# Designing a nanobody against a VOC domain-containing protein

Our target is a VOC domain-containing protein from Geodermatophilaceae.

Target sequence: MSMLFVKLPVRDLPAARAFYQALGFRVEENSSDDGEAAVVLGDEQVLSLQTRERFAALLPGEPGDPSSAPTAVHALTAGGRAEVDDLVSRAIAAGGRPGAPAREEEASYSRSFADPDGNVWEVVWIDHVHVVN

Starting nanobody, numbered sequentially along the chain: DVQLVESGGGLVQAGGSLGLSCAASGTISSDNVMGWYRQAPGKQREMVATSTSGGKTYYADSAKGRFTISRDNAKNTVYLQMNSLKPEDTAVYYCNYIKKKKYGPGPAYWGQGTQVTVSS

The two are predicted to dock like this:
Amino acid sequence: MSMLFVKLPVRDLPAARAFYQALGFRVEENSSDDGEAAVVLGDEQVLSLQTRERFAALLPGEPGDPSSAPTAVHALTAGGRAEVDDLVSRAIAAGGRPGAPAREEEASYSRSFADPDGNVWEVVWIDHVHVVN
Amino acid sequence: DVQLVESGGGLVQAGGSLGLSCAASGTISSDNVMGWYRQAPGKQREMVATSTSGGKTYYADSAKGRFTISRDNAKNTVYLQMNSLKPEDTAVYYCNYIKKKKYGPGPAYWGQGTQVTVSS
Repeated sequence: MSMLFVKLPVRDLPAARAFYQALGFRVEENSSDDGEAAVVLGDEQVLSLQTRERFAALLPGEPGDPSSAPTAVHALTAGGRAEVDDLVSRAIAAGGRPGAPAREEEASYSRSFADPDGNVWEVVWIDHVHVVN
Repeated sequence: DVQLVESGGGLVQAGGSLGLSCAASGTISSDNVMGWYRQAPGKQREMVATSTSGGKTYYADSAKGRFTISRDNAKNTVYLQMNSLKPEDTAVYYCNYIKKKKYGPGPAYWGQGTQVTVSS
């Protein structure tokens, strides 16, 4: 079985931890230290928040700046439209920024936000009843 | 289901101090985050301070050095000691309780809010 680790650079690790904890994510403390925080996304998916210094050690060059040039959109599913709105509202209240306008379709609803470092997230509800026709 | 009751708000002069408390009841999880947010008229709600059930704390830049969050896990109660208050601290202060899930984001619960007014 394979695990997915997504490593993201952050400017202020304590603040970044607080942001994801405000969304209700668990941080695995045994896999965390003053240079890295392991945010548990799923059974085999982990978001590794890293200081820019720790992240740079993984690269042949300098880390990019997600706030000026994002290269990825990270997506989460939610259980309903209200949950999408609640999560995005909490993200903004915790210091994030609103993303692209809400997208409403017959079988789905999504909104987006950026964390304080500019890393982009999308929250999506998919109506499985409509899809499983 | 979690219910939150804030207390301790009021009117205070600039430079003064005020203590807030918030008691949580209902279905309390052992792994949670409690904290304080505030909303001034015409502004978006913003985080002030949070405390995990394990004792880690975070402060917004505007609160650092002036505010102290603490909690009593036995009473499921979080406190915010606010010192050196400024007129710009005037807002409705909301208690927040977040259940952390094993996987994915967990739900949040909010209190009704308590008014803090700082006069110059």

Every structure and binding outcome here is predicted from models of the complex, and none is measured.

## 1. K101T

Were the binder to take on K101T, the predicted result would be a large loss of binding. Lys101, in CDR3, only grazes the target's Gly24 and Arg26, yet with threonine the model finds no reliable placement for the binder. Such light contacts don't explain the loss.

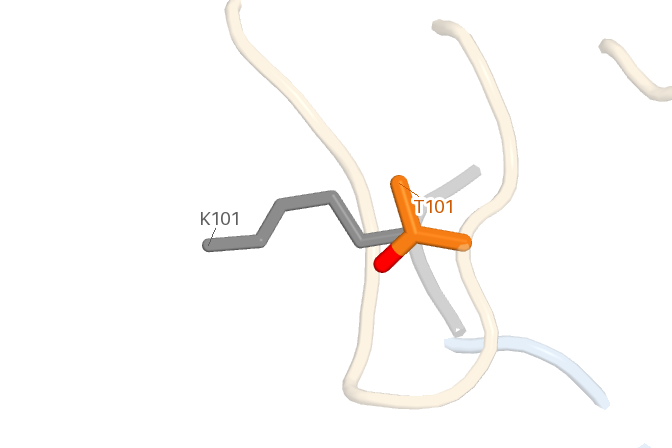
K101T overlaid on the earlier pose, with old side chains gray, new ones orange and target residues blue, though none is near enough to draw here. Throughout, dashed lines are the polar contacts of just the one model drawn; the text goes by what most predictions agree on, which may be fewer bonds.

## 2. G104P

In our computational screen, G104P is predicted to weaken binding greatly. Gly104, also in CDR3, makes a backbone hydrogen bond with the backbone of Leu41, on a target strand. The candidate has no dependable pose. Proline lacks an amide hydrogen and restricts the backbone, and either could spoil that pairing.

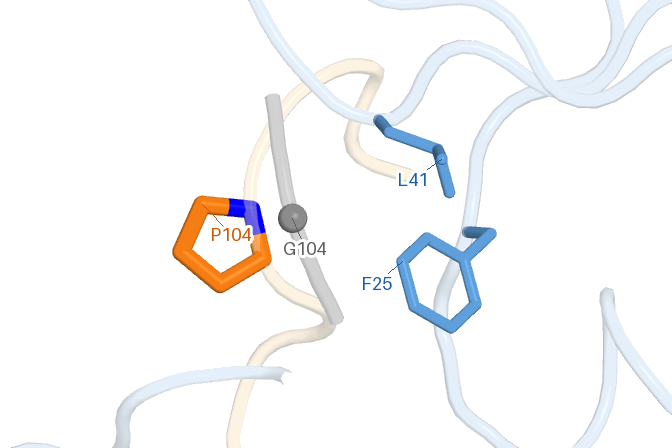
G104P overlaid on the earlier pose, with target Phe25 and Leu41.

## 3. Y58H + A108I

Next we assess Y58H + A108I, and this candidate is predicted to bind far less strongly than the best design so far. Tyr58 in CDR2 rests against Ala15 and Ala18 on a target helix, while Ala108 in CDR3 meets the target's Arg90. With both changed, the binder's placement becomes uncertain, and we can't say which change is responsible.

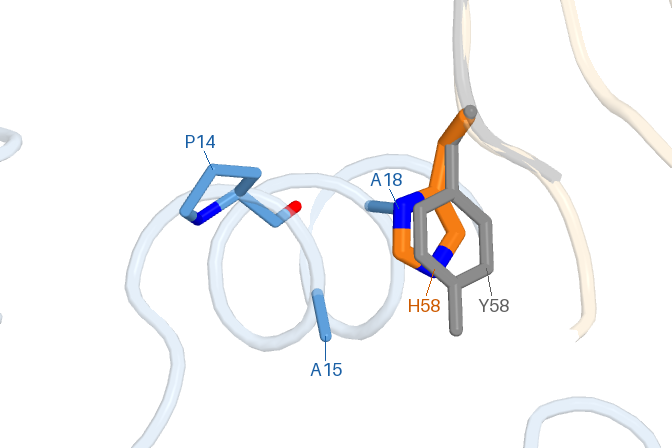
Y58H overlaid on the earlier pose, with target Pro14, Ala15 and Ala18.

## 4. I98F

With I98F, the modelled result would be a steep loss of binding. Ile98, early in CDR3, sits against the target's helical Ala22, and the candidate yields no trustworthy pose. Both side chains are hydrophobic, so the trouble may be the ring's size and shape.

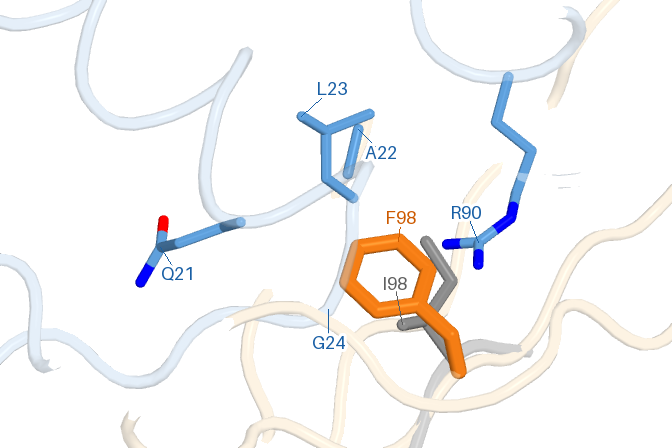
I98F overlaid on the earlier pose, with target Gln21 through Gly24 and Arg90.

## 5. Y103G

Our screen predicts that Y103G weakens binding sharply. Tyr103 in CDR3 lies across the target's Val40, Gly42 and Asp43 and hydrogen-bonds to that aspartate. With glycine, the model can't place the binder reliably, probably because the side chain is gone and the loop is floppier.

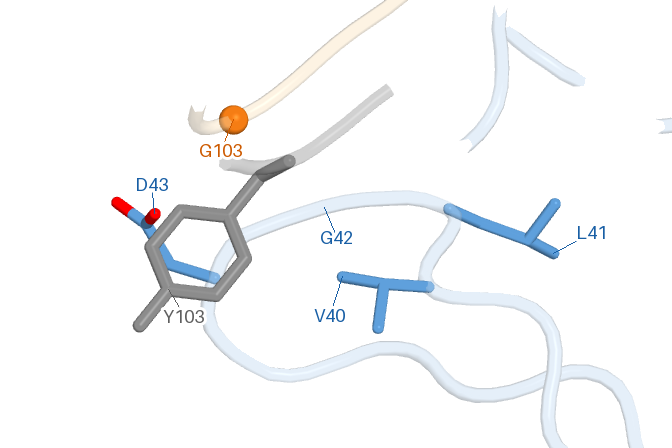
Y103G, with target Val40, Leu41, Gly42 and Asp43.

## 6. K100Q + K102R

When we assess K100Q + K102R, the candidate is predicted to bind more strongly than the best design so far. In CDR3, Lys100 leans on the target's Phe25 and Arg26, whereas Gln100 touches Gly24 and hydrogen-bonds to the Phe25 backbone. Lys102 only brushes the target's Arg26 and Val40, while Arg102 makes a backbone hydrogen bond to Arg26. The binder's framework Met47 also gains contact with target Ala18.

Less positive charge near Arg26 and the new hydrogen bonds may both help, but we can't divide the credit between the changes. We carry both forward.

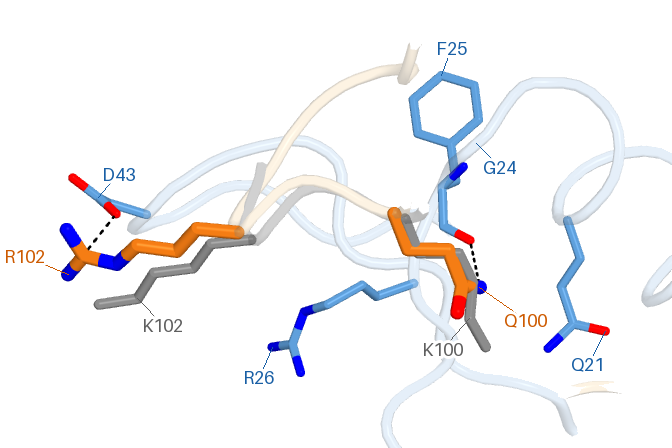
K100Q + K102R, with target Gln21, Gly24, Phe25, Arg26 and Asp43.

## 7. G55R

Were we to add G55R, predicted binding would stay about the same. Neither glycine nor arginine at this CDR2 position keeps any lasting contact with the target, which probably explains the indifference. We keep Gly55.

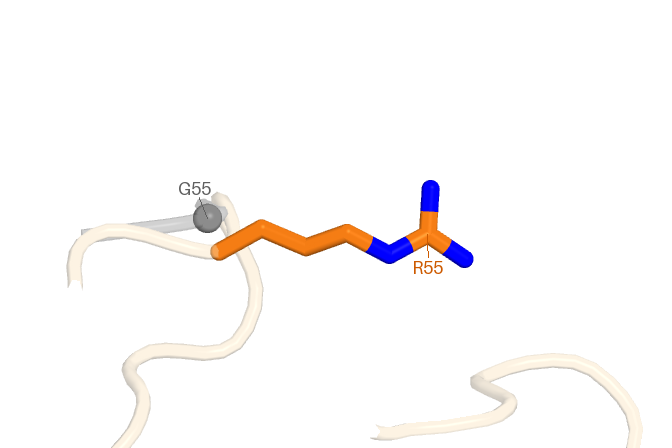
G55R, with no target residue near enough to draw.

## 8. G104A

In the screen, G104A is predicted to weaken binding severely. Gly104's backbone bond to target Leu41 disappears, and alanine only skims the target's Gly24, Phe25 and Leu41. The binder's Gly106 loses its backbone bond to target Leu23, and its Arg102 comes near the like-charged Arg26. Even a methyl group seems enough to unseat this stretch of the loop.

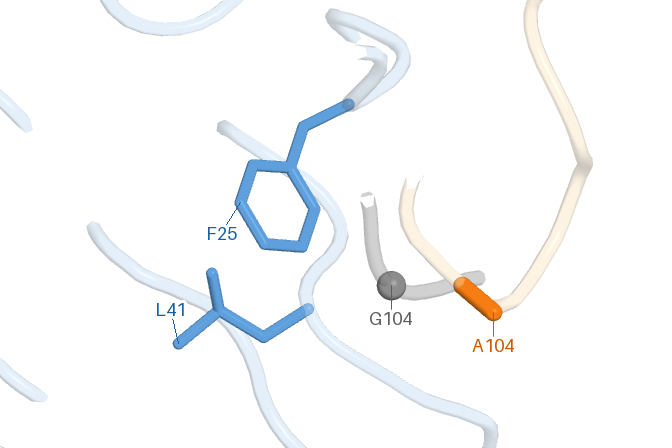
G104A, with target Phe25 and Leu41.

## 9. K56Y

Assessed against the target, the K56Y candidate is predicted to bind more strongly than the best design so far. Lys56 in CDR2 holds a positive charge near the target's Arg17, and its salt bridge to target Glu29 in the starting design is no longer seen. Tyrosine lies against Arg17 instead, plausibly trading repulsion for a favorable contact between ring and arginine.

Elsewhere, the binder's Asp31 gains a salt bridge with target Arg26, and its Trp110 reaches target Arg90. We carry K56Y forward.

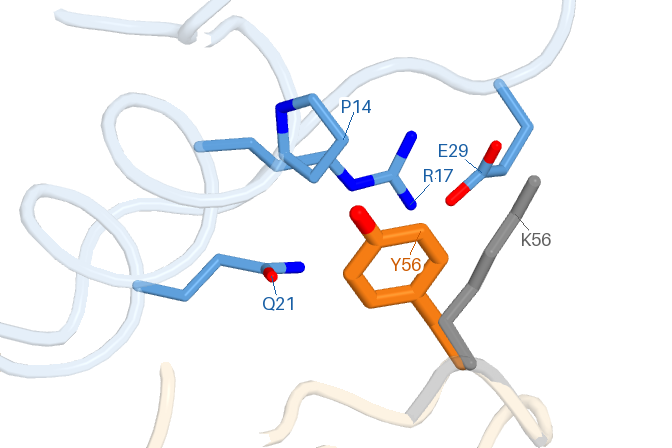
K56Y, with target Pro14, Arg17, Gln21 and Glu29.

## 10. A108Y

If the binder took on A108Y, we would expect a large loss of binding. Like alanine, tyrosine touches the target's Arg90, and it also reaches Ala22 and hydrogen-bonds to its backbone. The binder's Arg102, Pro105 and Gly106 gain contacts too.

But look at what goes: the binder's Asp31 loses its salt bridge to Arg26, Met47 leaves Ala18, and Gln100 leaves Gly24. The ring appears to shift the binder at a cost its new contacts don't repay.

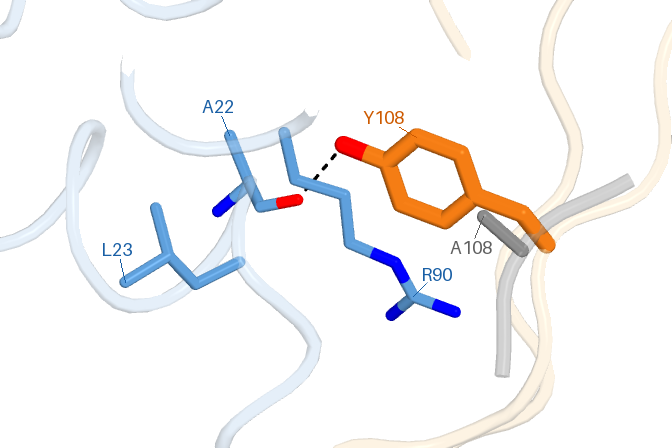
A108Y, with target Ala22, Leu23 and Arg90.

## 11. G104I

Our screen predicts much weaker binding for G104I. Isoleucine gives up glycine's backbone bond to target Leu41 and only grazes Gly24 and Phe25. On the binder, Gly106 again loses its bond to Leu23, Gln100 and Trp110 lose contacts, and Arg102 nears the target's positive Arg26. Together with proline and alanine, this suggests the position needs glycine's small size or backbone freedom.

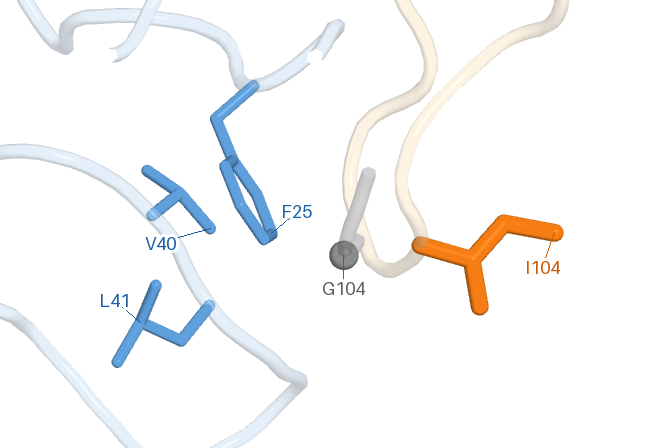
G104I, with target Phe25, Val40 and Leu41.

## 12. P105R

For P105R, the prediction is a candidate that binds far less strongly than the best design so far. Pro105 in CDR3 nestles against the target's Phe25 and Leu87, while arginine leaves the pose unresolved. A long, charged side chain probably suits that hydrophobic spot poorly, and the loop may miss proline's rigidity.

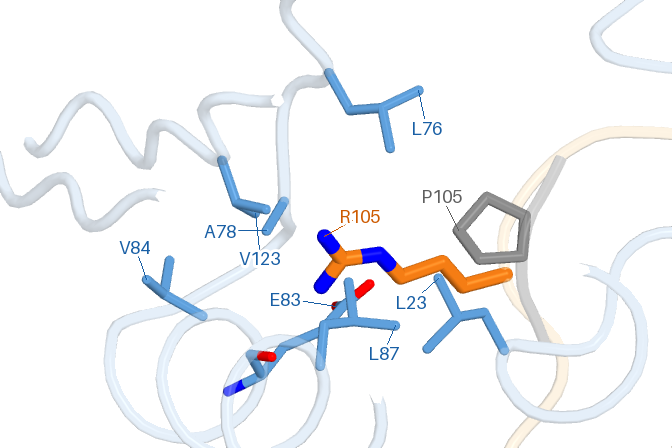
P105R overlaid on the earlier pose, with target Leu23, Leu76, Ala78, Glu83, Val84, Leu87 and Val123.

## 13. A108T

Were the binder to carry A108T, the predicted result would be a loss of binding, though milder than with tyrosine. Threonine keeps alanine's contact with target Arg90. However, the binder's Gly106 trades its backbone bond with Leu23 for one with Gly24, Gln100 leaves Gly24, and Asp31 loses its salt bridge. The binder's Pro105 and Arg102 gain contacts, but even modest extra bulk seems to nudge the loop into a poorer fit.

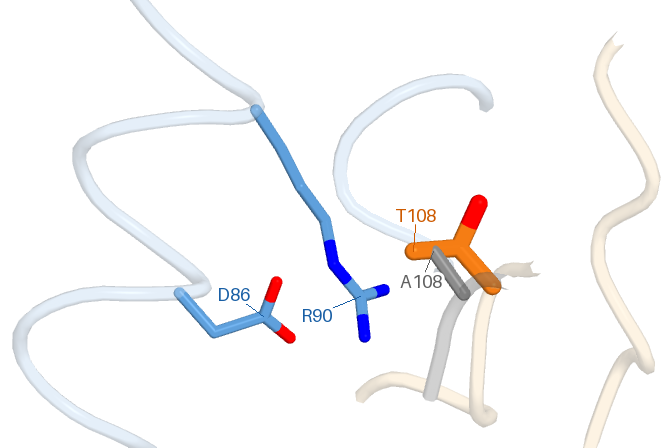
A108T, with target Asp86 and Arg90.

## 14. A108P

In our screen, A108P is predicted to weaken binding greatly. Where alanine meets the target's Arg90, proline meets Asp86 instead. The binder's Met47 leaves target Ala18, and its Gly106 loses the backbone bond to Leu23. Proline's bulk and constrained backbone may both displace the loop.

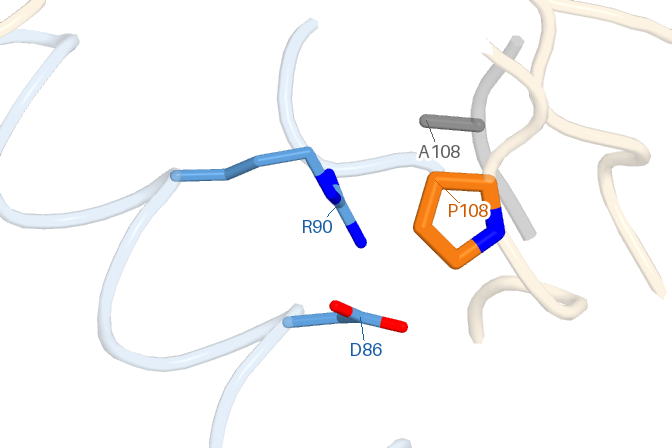
A108P, with target Asp86 and Arg90.

## 15. Y103R

We assess Y103R, and the candidate is predicted to bind more strongly than the best design so far. Tyrosine spreads over the target's Val40, Gly42 and Asp43, whereas arginine concentrates on Asp43 and forms a salt bridge. Recall that glycine fared badly here, so a long side chain able to engage the aspartate seems to matter.

The binder's Gln100 gains contact with Phe25, and its Lys101 pairs backbones with Gly24. These gains apparently outweigh Trp110 leaving target Arg90 and Arg102 approaching the like-charged Arg26. We carry Y103R forward.

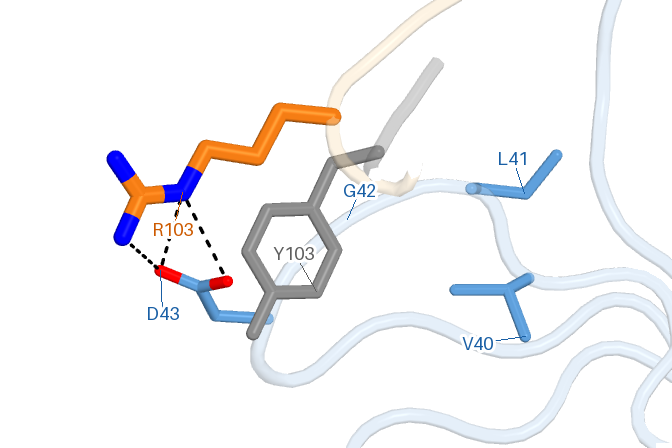
Y103R, with target Val40, Leu41, Gly42 and Asp43.

## 16. A108Y

With A108Y on this updated binder, the expected result would be a large loss of binding. Tyrosine again keeps alanine's contact with target Arg90 and hydrogen-bonds to the Ala22 backbone. The binder's Tyr56 gains a hydrogen bond to the Pro14 backbone, and its Pro105 touches Gly24.

Meanwhile, framework Arg45 and Met47 leave the target's Ala93 and Ala18, respectively. The binder's Asp61 moves away from the like-charged Asp12, but that relief seems too little to offset the shifted fit. We keep Ala108.

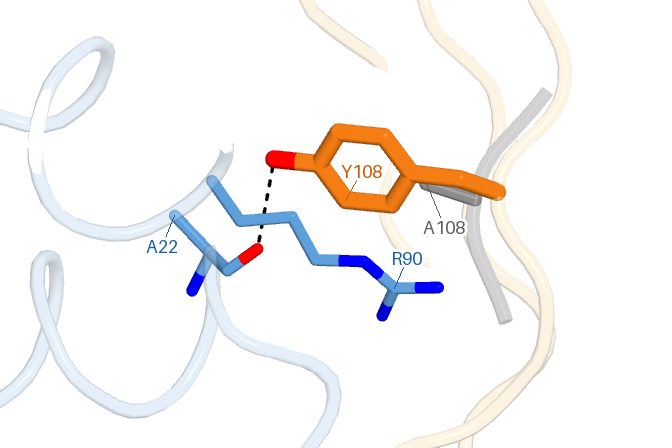
A108Y, with target Ala22 and Arg90.

## What this target wants from a binder

The best design overall carries K56Y + K100Q + K102R + Y103R. It is predicted to bind far more strongly than the starting nanobody, with a confidently modelled interface.

Final sequence: DVQLVESGGGLVQAGGSLGLSCAASGTISSDNVMGWYRQAPGKQREMVATSTSGGYTYYADSAKGRFTISRDNAKNTVYLQMNSLKPEDTAVYYCNYIKQKRRGPGPAYWGQGTQVTVSS

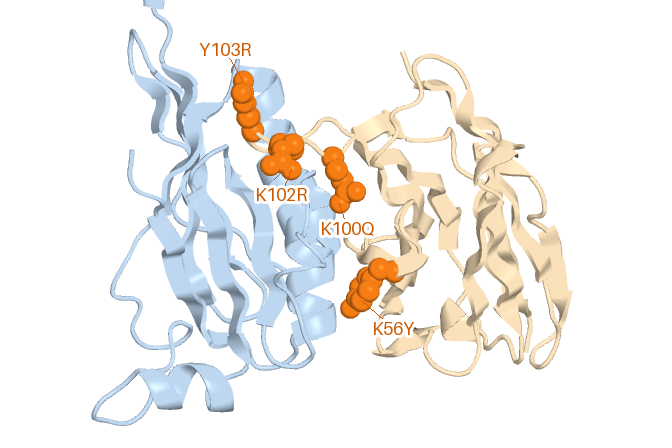
The final complex, with the target pale blue, the binder pale orange and the side chains that differ from the start as orange spheres.

The predictions favor a closely fitted CDR3. That means Gly104 pairing backbones with target Leu41, Pro105 against the hydrophobic Phe25 and Leu87, and Gly106 hydrogen-bonding to Leu23, Gly24 and Arg90. On either side, they favor the binder's aliphatic Ile98 against Ala22 and its small Ala108 against Arg90.

Around that core, they favor a positive side chain at binder position 103 facing Asp43, and a neutral aromatic at 56 against Arg17. Gln100 and Arg102 are favored as a pair along the target's Gly24 to Arg26 loop, with Lys101 retained. The binder's Asp31 and Tyr58, and its framework Tyr37, Arg45 and Met47, complete the modelled interface, though none is tested alone.

What should we avoid? The predictions argue against replacing the binder's Gly104, enlarging Ala108, putting phenylalanine at 98, threonine at 101 or arginine at 105, and stripping the side chain from 103. In these models, a new contact seems worth having only when the rest of the binder stays well seated.